Mutating a helical minibinder against an ESAT-6-like protein

The starting design is an 83-residue, three-helix minibinder that lies along the helices of its target, an ESAT-6-like protein from an unclassified Butyrivibrio. All structures and outcomes here come from computation, not from measurement.

Target sequence: MATKNTVNIQKMMSAATELDNIHASMTKQIKKLDETMSSIKQVWSGEAATTYLKQYDKNYTAFQNMAKAIRGASDALTENCNTYNQADSKAMDIVQKLSHRG

Starting design: MSDEEEDKKKFKKFVEWWEKEFKKAVESFRDLSKVELFMLKGDDDEKARKDAKEFAKIMDKQMDELEKEAKKAIKALAEVVKE

On binder helix 1, Phe14 covers target Ala69 and Ala73, Trp18 lies among target Met26, Met66 and Ile70, and Phe22 and Phe29 meet target Phe63. Helix 3 runs from Phe55, beside target Ile40, to Ala76, beside target Leu19. Helix 2 touches the target more sparingly.

Each round mutates the best design so far. Target residues are marked as such, and all others are the binder's.

1. After Val35→Thr and Leu40→Met, how well is the binder predicted to bind? Result: Probably about as well as before, so neither mutation is kept. On helix 2, threonine gives up valine's contact with target Tyr52, while methionine settles against target Ile40 and Trp44, where leucine only grazes the tryptophan. The changes may cancel, or both may matter little.

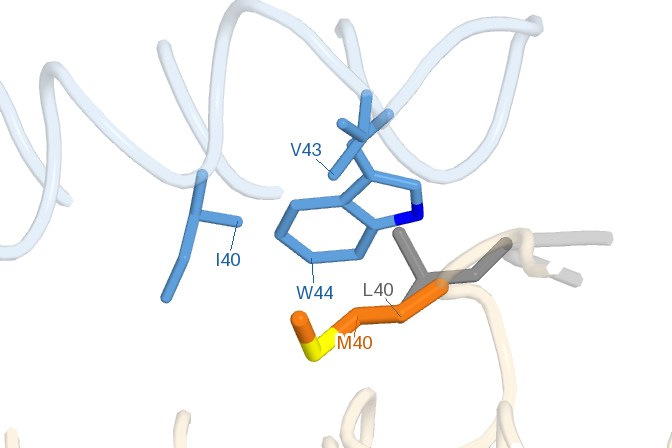
Leu40→Met beside target Ile40, Val43 and Trp44, with the old side chain gray, the new one orange and target residues blue. Each close-up shows one of several predicted models, with close polar atoms joined by dashes; the text goes by what most predictions agree on, which may be fewer bonds.

2. Is Glu69→Gln worth pursuing for binding? Result: Not on this prediction, which is essentially unchanged. Both side chains reach from helix 3 to target Ser25 and Met26. Removing the charge while keeping a polar tip appears to offer this surface little.

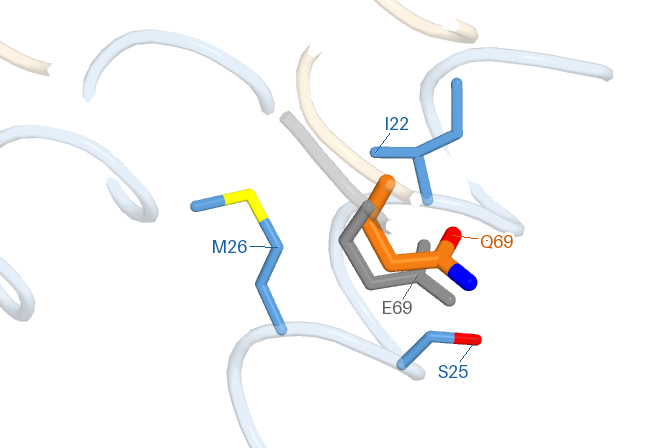
Glu69→Gln beside target Ile22, Ser25 and Met26.

3. With Val35→Ser, would the binder hold the target more firmly? Result: No, it is expected to hold about as firmly. Small, polar serine loses valine's contact with target Tyr52, as threonine does in round 1. With no second mutation to compensate, this helix 2 contact looks dispensable.

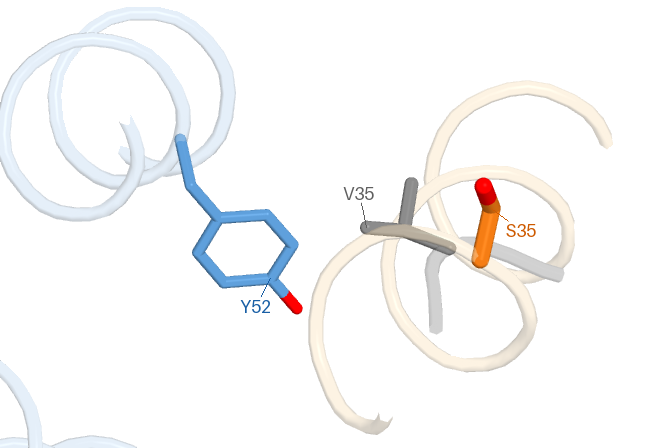
Val35→Ser near target Tyr52.

4. Does Ala76→Ile leave binding unchanged? Result: Yes, predicted binding stays about level. Isoleucine keeps alanine's contacts with target Glu18 and Leu19 and also reaches target Ala15. There seems to be room for a larger nonpolar group near the end of helix 3, but little reward for it.

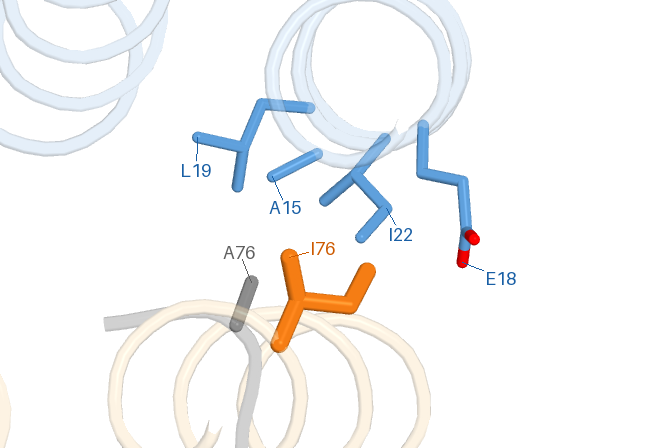
Ala76→Ile with target Ala15, Glu18, Leu19 and Ile22.

5. Is the Glu21→Asp variant likely to gain or lose affinity? Result: It is predicted to lose affinity, so glutamate stays. Both residues touch target Met66 from helix 1, and the contacts do not explain the drop. Aspartate's weaker preference for helices is one possible cause.

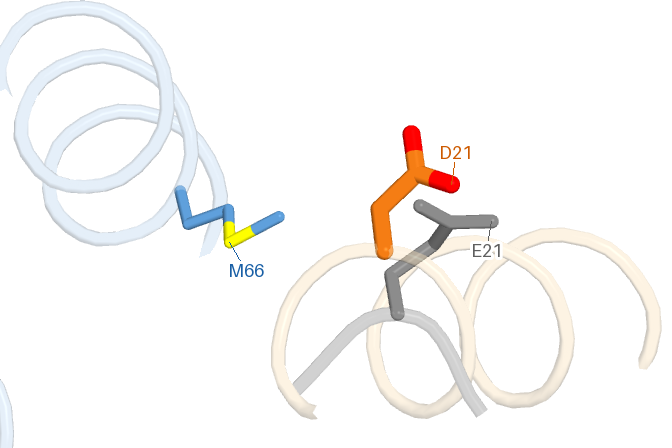
Glu21→Asp next to target Met66.

6. What effect does Phe14→Val have on affinity? Result: Computed affinity falls sharply, and the mutation is discarded. The phenylalanine ring lies over target Ala69 and Ala73, whereas valine makes no lasting contact. Those small alanines probably leave a shallow hollow that takes a large side chain to fill.

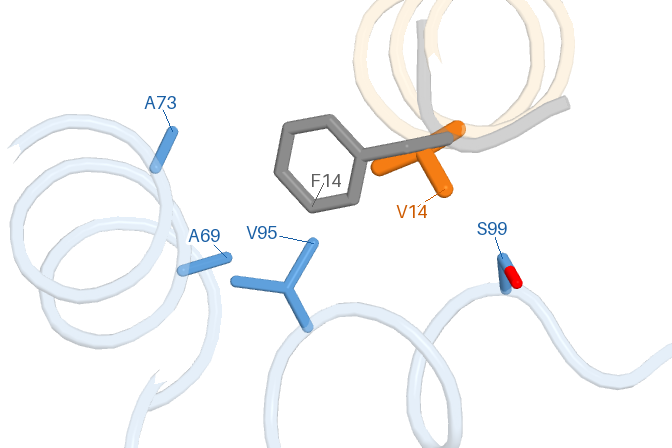
Phe14→Val with target Ala69, Ala73, Val95 and Ser99.

7. After Phe55→Tyr and Glu65→Lys, how well is the binder expected to bind? Result: About as well as before, so the starting design remains the best so far. Tyrosine keeps the ring against target Ser39 and Ile40 but loses target Val43. Lysine, like glutamate, rests against target Gln29, a neutral partner that may explain why the charge reversal is tolerated.

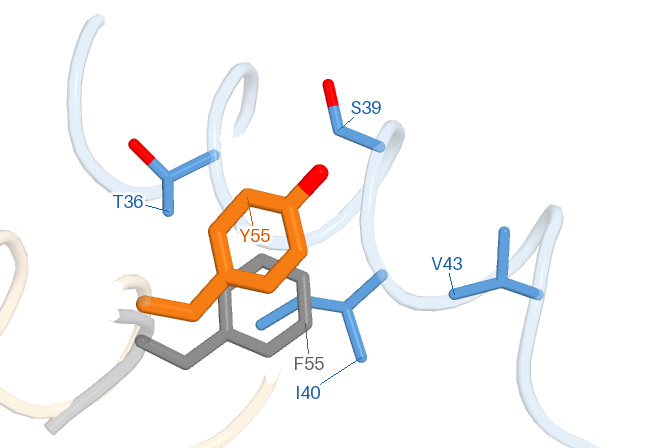
Phe55→Tyr with target Thr36, Ser39, Ile40 and Val43.

8. Is Glu69→Leu worth pursuing for binding? Result: Yes, it is predicted to bind better and is carried forward. Leucine meets the same target Ser25 and Met26, while Phe22 gains target Met66 and Leu37 gains target Tyr52. Since glutamine brings no benefit here, the gain probably comes from putting a fully nonpolar side chain beside the methionine, rather than simply from removing a charge.

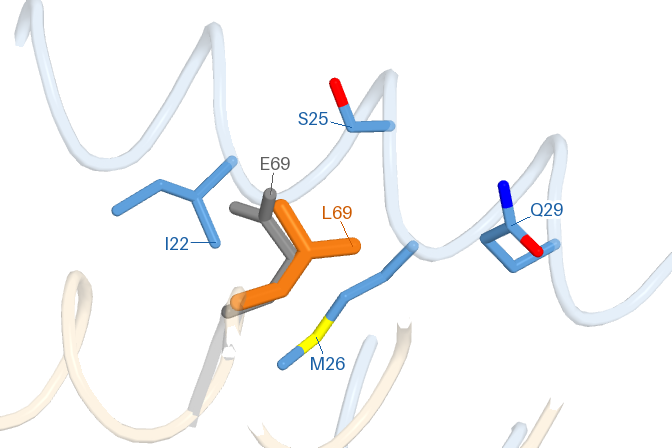
Glu69→Leu beside target Ile22, Ser25, Met26 and Gln29.

9. With Phe11→Asp, would the binder hold the target more firmly? Result: No, the modelled hold is weaker, and phenylalanine stays. In the best design so far, this helix 1 ring touches target Ile94 and Leu98, near the end of that chain. Aspartate finds no stable partner, plausibly because it is short and charged among hydrophobic neighbours.

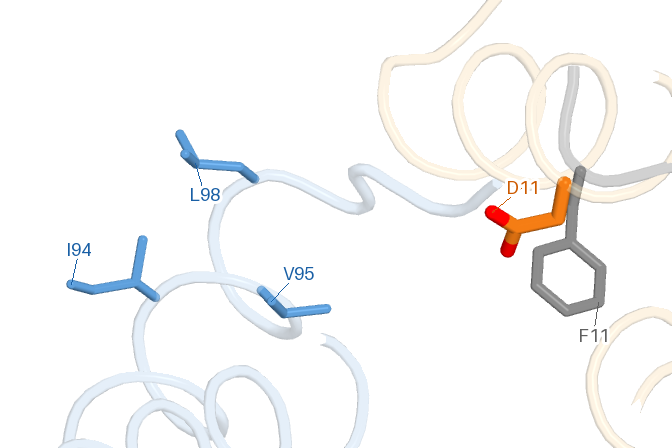
Phe11→Asp near target Ile94, Val95 and Leu98.

10. Does Phe14→Pro leave binding unchanged? Result: No, predicted binding goes down, and the mutation is dropped. Proline loses the ring's contacts, here with target Ala73 and Ala91. The binder also moves on the target, and Trp18 loses both target Met26 and its hydrogen bond to the backbone of target Met66. As with valine, the missing ring is a likely cause, and proline may also distort helix 1.

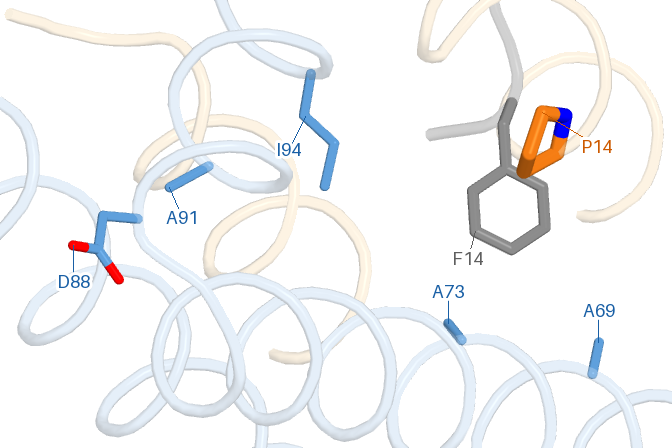
Phe14→Pro with target Ala69, Ala73 and Ala91.

11. Is a variant with Phe22→Tyr and Leu40→Ile likely to gain or lose affinity? Result: Likely neither, as predicted affinity holds, and the pair is set aside. Tyrosine retains target Phe63 and Met66 but lets go of target Met26. Isoleucine loses leucine's contact with target Trp44, which Val35 and Phe38 now reach, suggesting that helix 2 residues can stand in for one another.

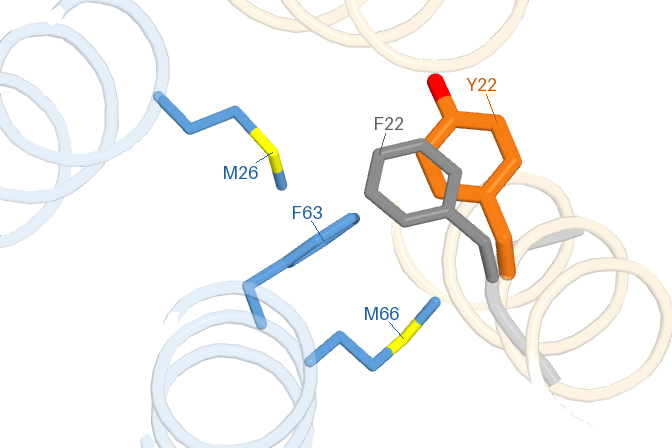
Phe22→Tyr among target Met26, Phe63 and Met66.

12. How does Ala76→Gly affect affinity? Result: Predicted affinity decreases, so alanine stays. Its methyl group sits against target Glu18 and Leu19, while glycine only brushes target Ala15 and Glu18. Given that isoleucine is tolerated, the position seems to need at least a small side chain, and glycine's flexibility may also loosen helix 3.

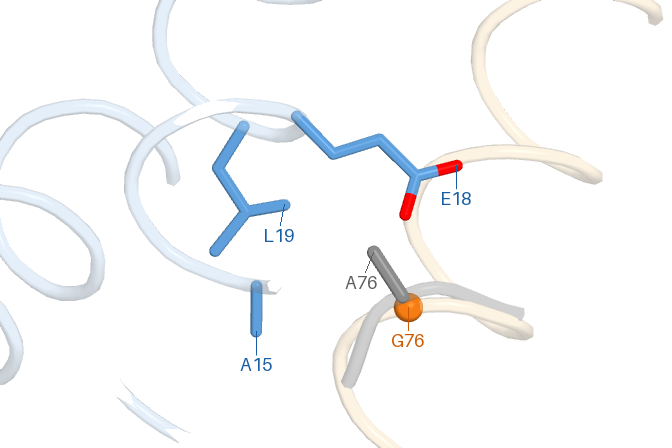
Ala76→Gly with target Ala15, Glu18 and Leu19.

13. After Asp7→Leu, how well is the binder predicted to bind? Result: Better than before, and Leu7 joins Leu69 in the best design so far. Near the start of helix 1, aspartate touches target Lys97 and Leu98, whereas leucine meets target Met92. Lys10 also reaches that methionine, and Phe11 gains target Ala73. Leucine may help by extending the helix's hydrophobic face, though its exact partner varies between models.

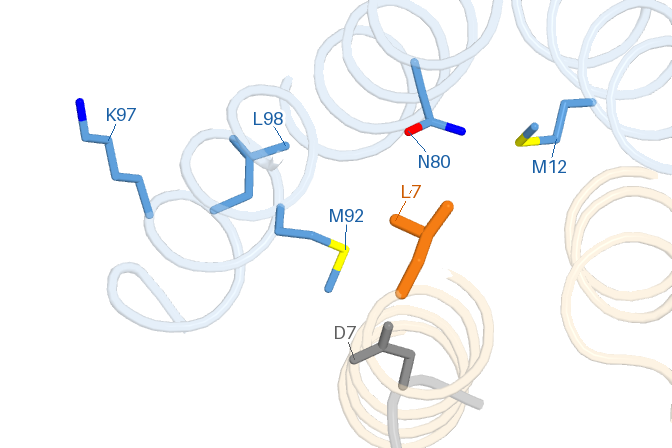
Asp7→Leu with target Met12, Asn80, Met92, Lys97 and Leu98.

14. Is Trp17→Leu together with Val80→Asn worth pursuing for binding? Result: No, the pair is predicted to bind far worse. Tryptophan touches target Ala69 and Gly102, but leucine meets target Asn65 instead, and the binder settles into a different position. Asparagine keeps valine's contact with target Leu77 and adds target Met12, placing a polar amide among nonpolar groups. The lost ring, the added polarity or both could be responsible.

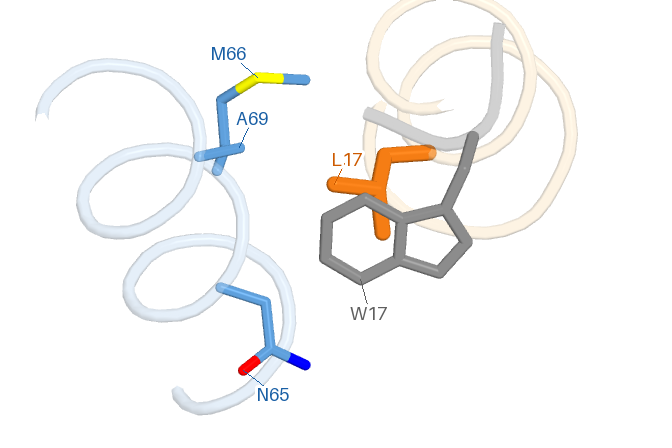
Trp17→Leu near target Asn65, Met66 and Ala69, with the old binder overlaid on the new pose.

15. With Phe29→Gln and Ala52→Ile, would the binder hold the target more firmly? Result: Yes, it is predicted to, and both mutations are carried forward. Phenylalanine lies against target Leu33, Tyr56, Asn59 and Phe63, while glutamine instead forms hydrogen bonds with target Tyr52 and Asn59. On helix 3, isoleucine offers target Trp44 a larger nonpolar surface than alanine does, and nearby Phe55 gains target Thr36 and Met37. Either the polar pairing or the fuller packing could help, and this round cannot separate them.

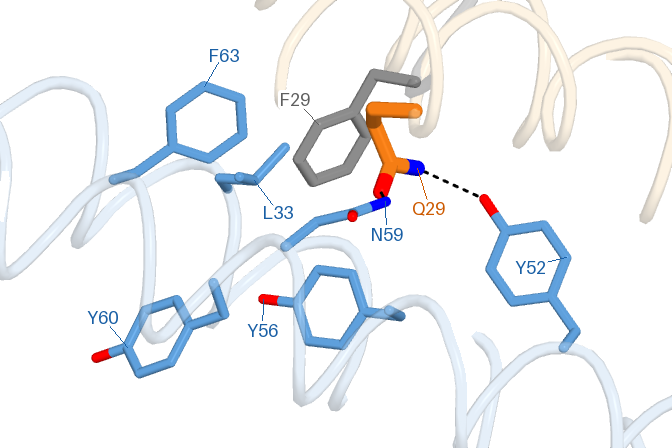
Phe29→Gln among target Leu33, Tyr52, Tyr56, Asn59 and Phe63.

16. Do Phe55→Leu and Leu66→Phe leave binding unchanged? Result: Yes, computed binding is much the same, and neither is kept. Leu55 retains target Thr36 and Ile40 but trades target Met37 and Tyr52 for target Ser39. Phe66 keeps target Gln29 and Phe63 and adds target Ile30, while the binder's Gln29 loses its hydrogen bond to target Tyr52. Helix 3 seems to tolerate this redistribution of hydrophobic bulk.

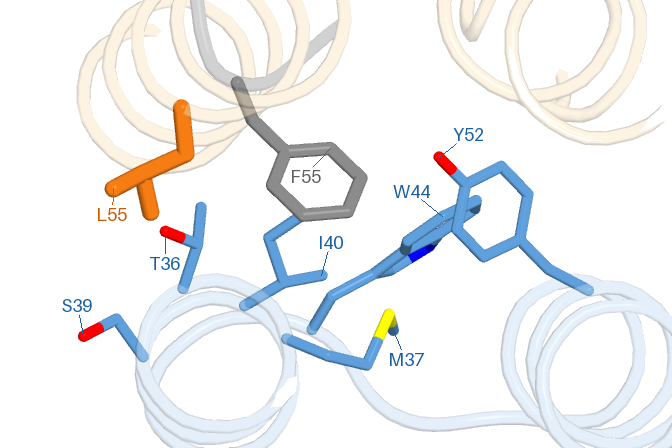
Phe55→Leu with target Thr36, Met37, Ser39, Ile40 and Tyr52.

17. Is the Phe38→Met variant likely to gain or lose affinity? Result: Neither, as affinity is expected to hold, so phenylalanine stays. Flexible methionine reaches target Trp44, where the ring has no consistent target partner. Once again, a changed contact on helix 2 appears to count for little.

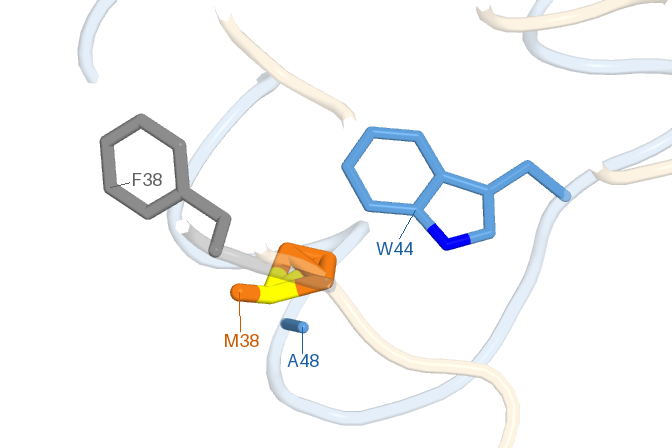
Phe38→Met near target Trp44 and Ala48.

18. What does Trp18→Val do to affinity? Result: Modelled affinity decreases, and tryptophan is retained. It spans target Met26, Met66 and Ile70 and donates a hydrogen bond to the backbone of target Met66. Valine keeps only a nonpolar contact with that residue, and Phe11 comes away from target Ala73 and Leu77. The loss probably reflects valine's short reach and its lack of a side-chain donor.

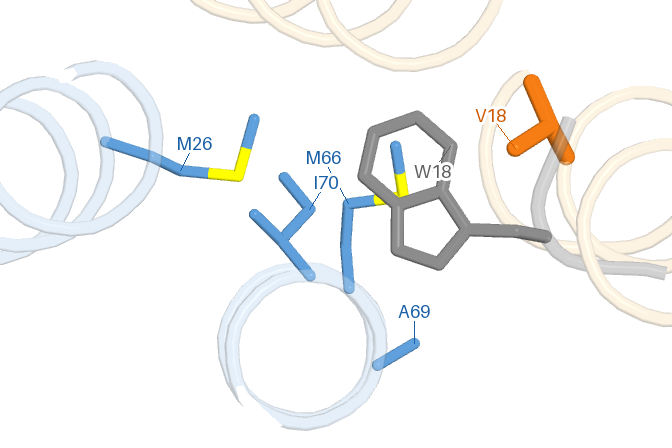
Trp18→Val among target Met26, Met66, Ala69 and Ile70.

19. After Phe11→Leu, how well is the binder predicted to bind? Result: About as well as before, so the mutation is not kept. Phenylalanine now touches target Ala73 and Leu77, and leucine keeps the latter. Set beside aspartate in round 9, this suggests that the position needs hydrophobic character more than an aromatic ring.

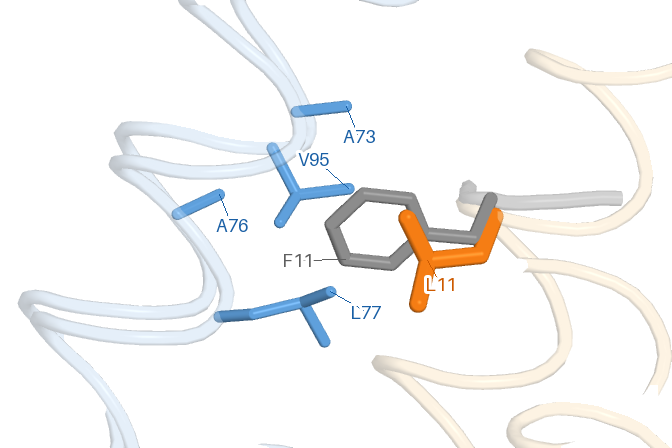
Phe11→Leu with target Ala73, Ala76, Leu77 and Val95.

The best design overall comes from round 15 and carries Asp7→Leu, Phe29→Gln, Ala52→Ile and Glu69→Leu. It is predicted to bind far better than the starting design, and its interface is modelled with confidence.

Final design: MSDEEELKKKFKKFVEWWEKEFKKAVESQRDLSKVELFMLKGDDDEKARKDIKEFAKIMDKQMDELEKLAKKAIKALAEVVKE

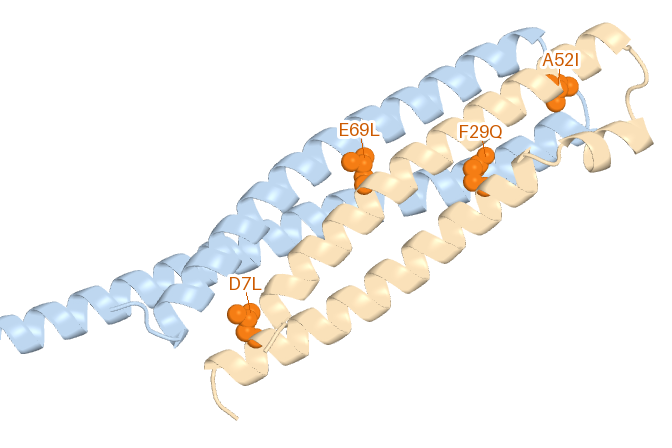
The final complex, with the target pale blue, the binder pale orange and the side chains that differ from the start as orange spheres.

Against this target, the predictions favor an interface carried by binder helices 1 and 3. Helix 1 does best with large aromatics at positions 14 and 18, covering target Ala69 and Ala73 and the patch around target Met66. The predictions also favor a hydrophobic residue at 11, leucine over aspartate at 7, and glutamate over aspartate at 21. On helix 3 they favor nonpolar leucine at 69, beside target Met26, and at least a methyl group at 76. Glutamine at 29, hydrogen bonded to target Tyr52 and Asn59, and isoleucine at 52, against target Trp44, are supported only as a pair. The helix 2 mutations tried make little difference.

The predictions argue against shrinking the rings at 14 and 18, placing proline at 14 or glycine at 76, putting aspartate at 11, and combining leucine at 17 with asparagine at 80.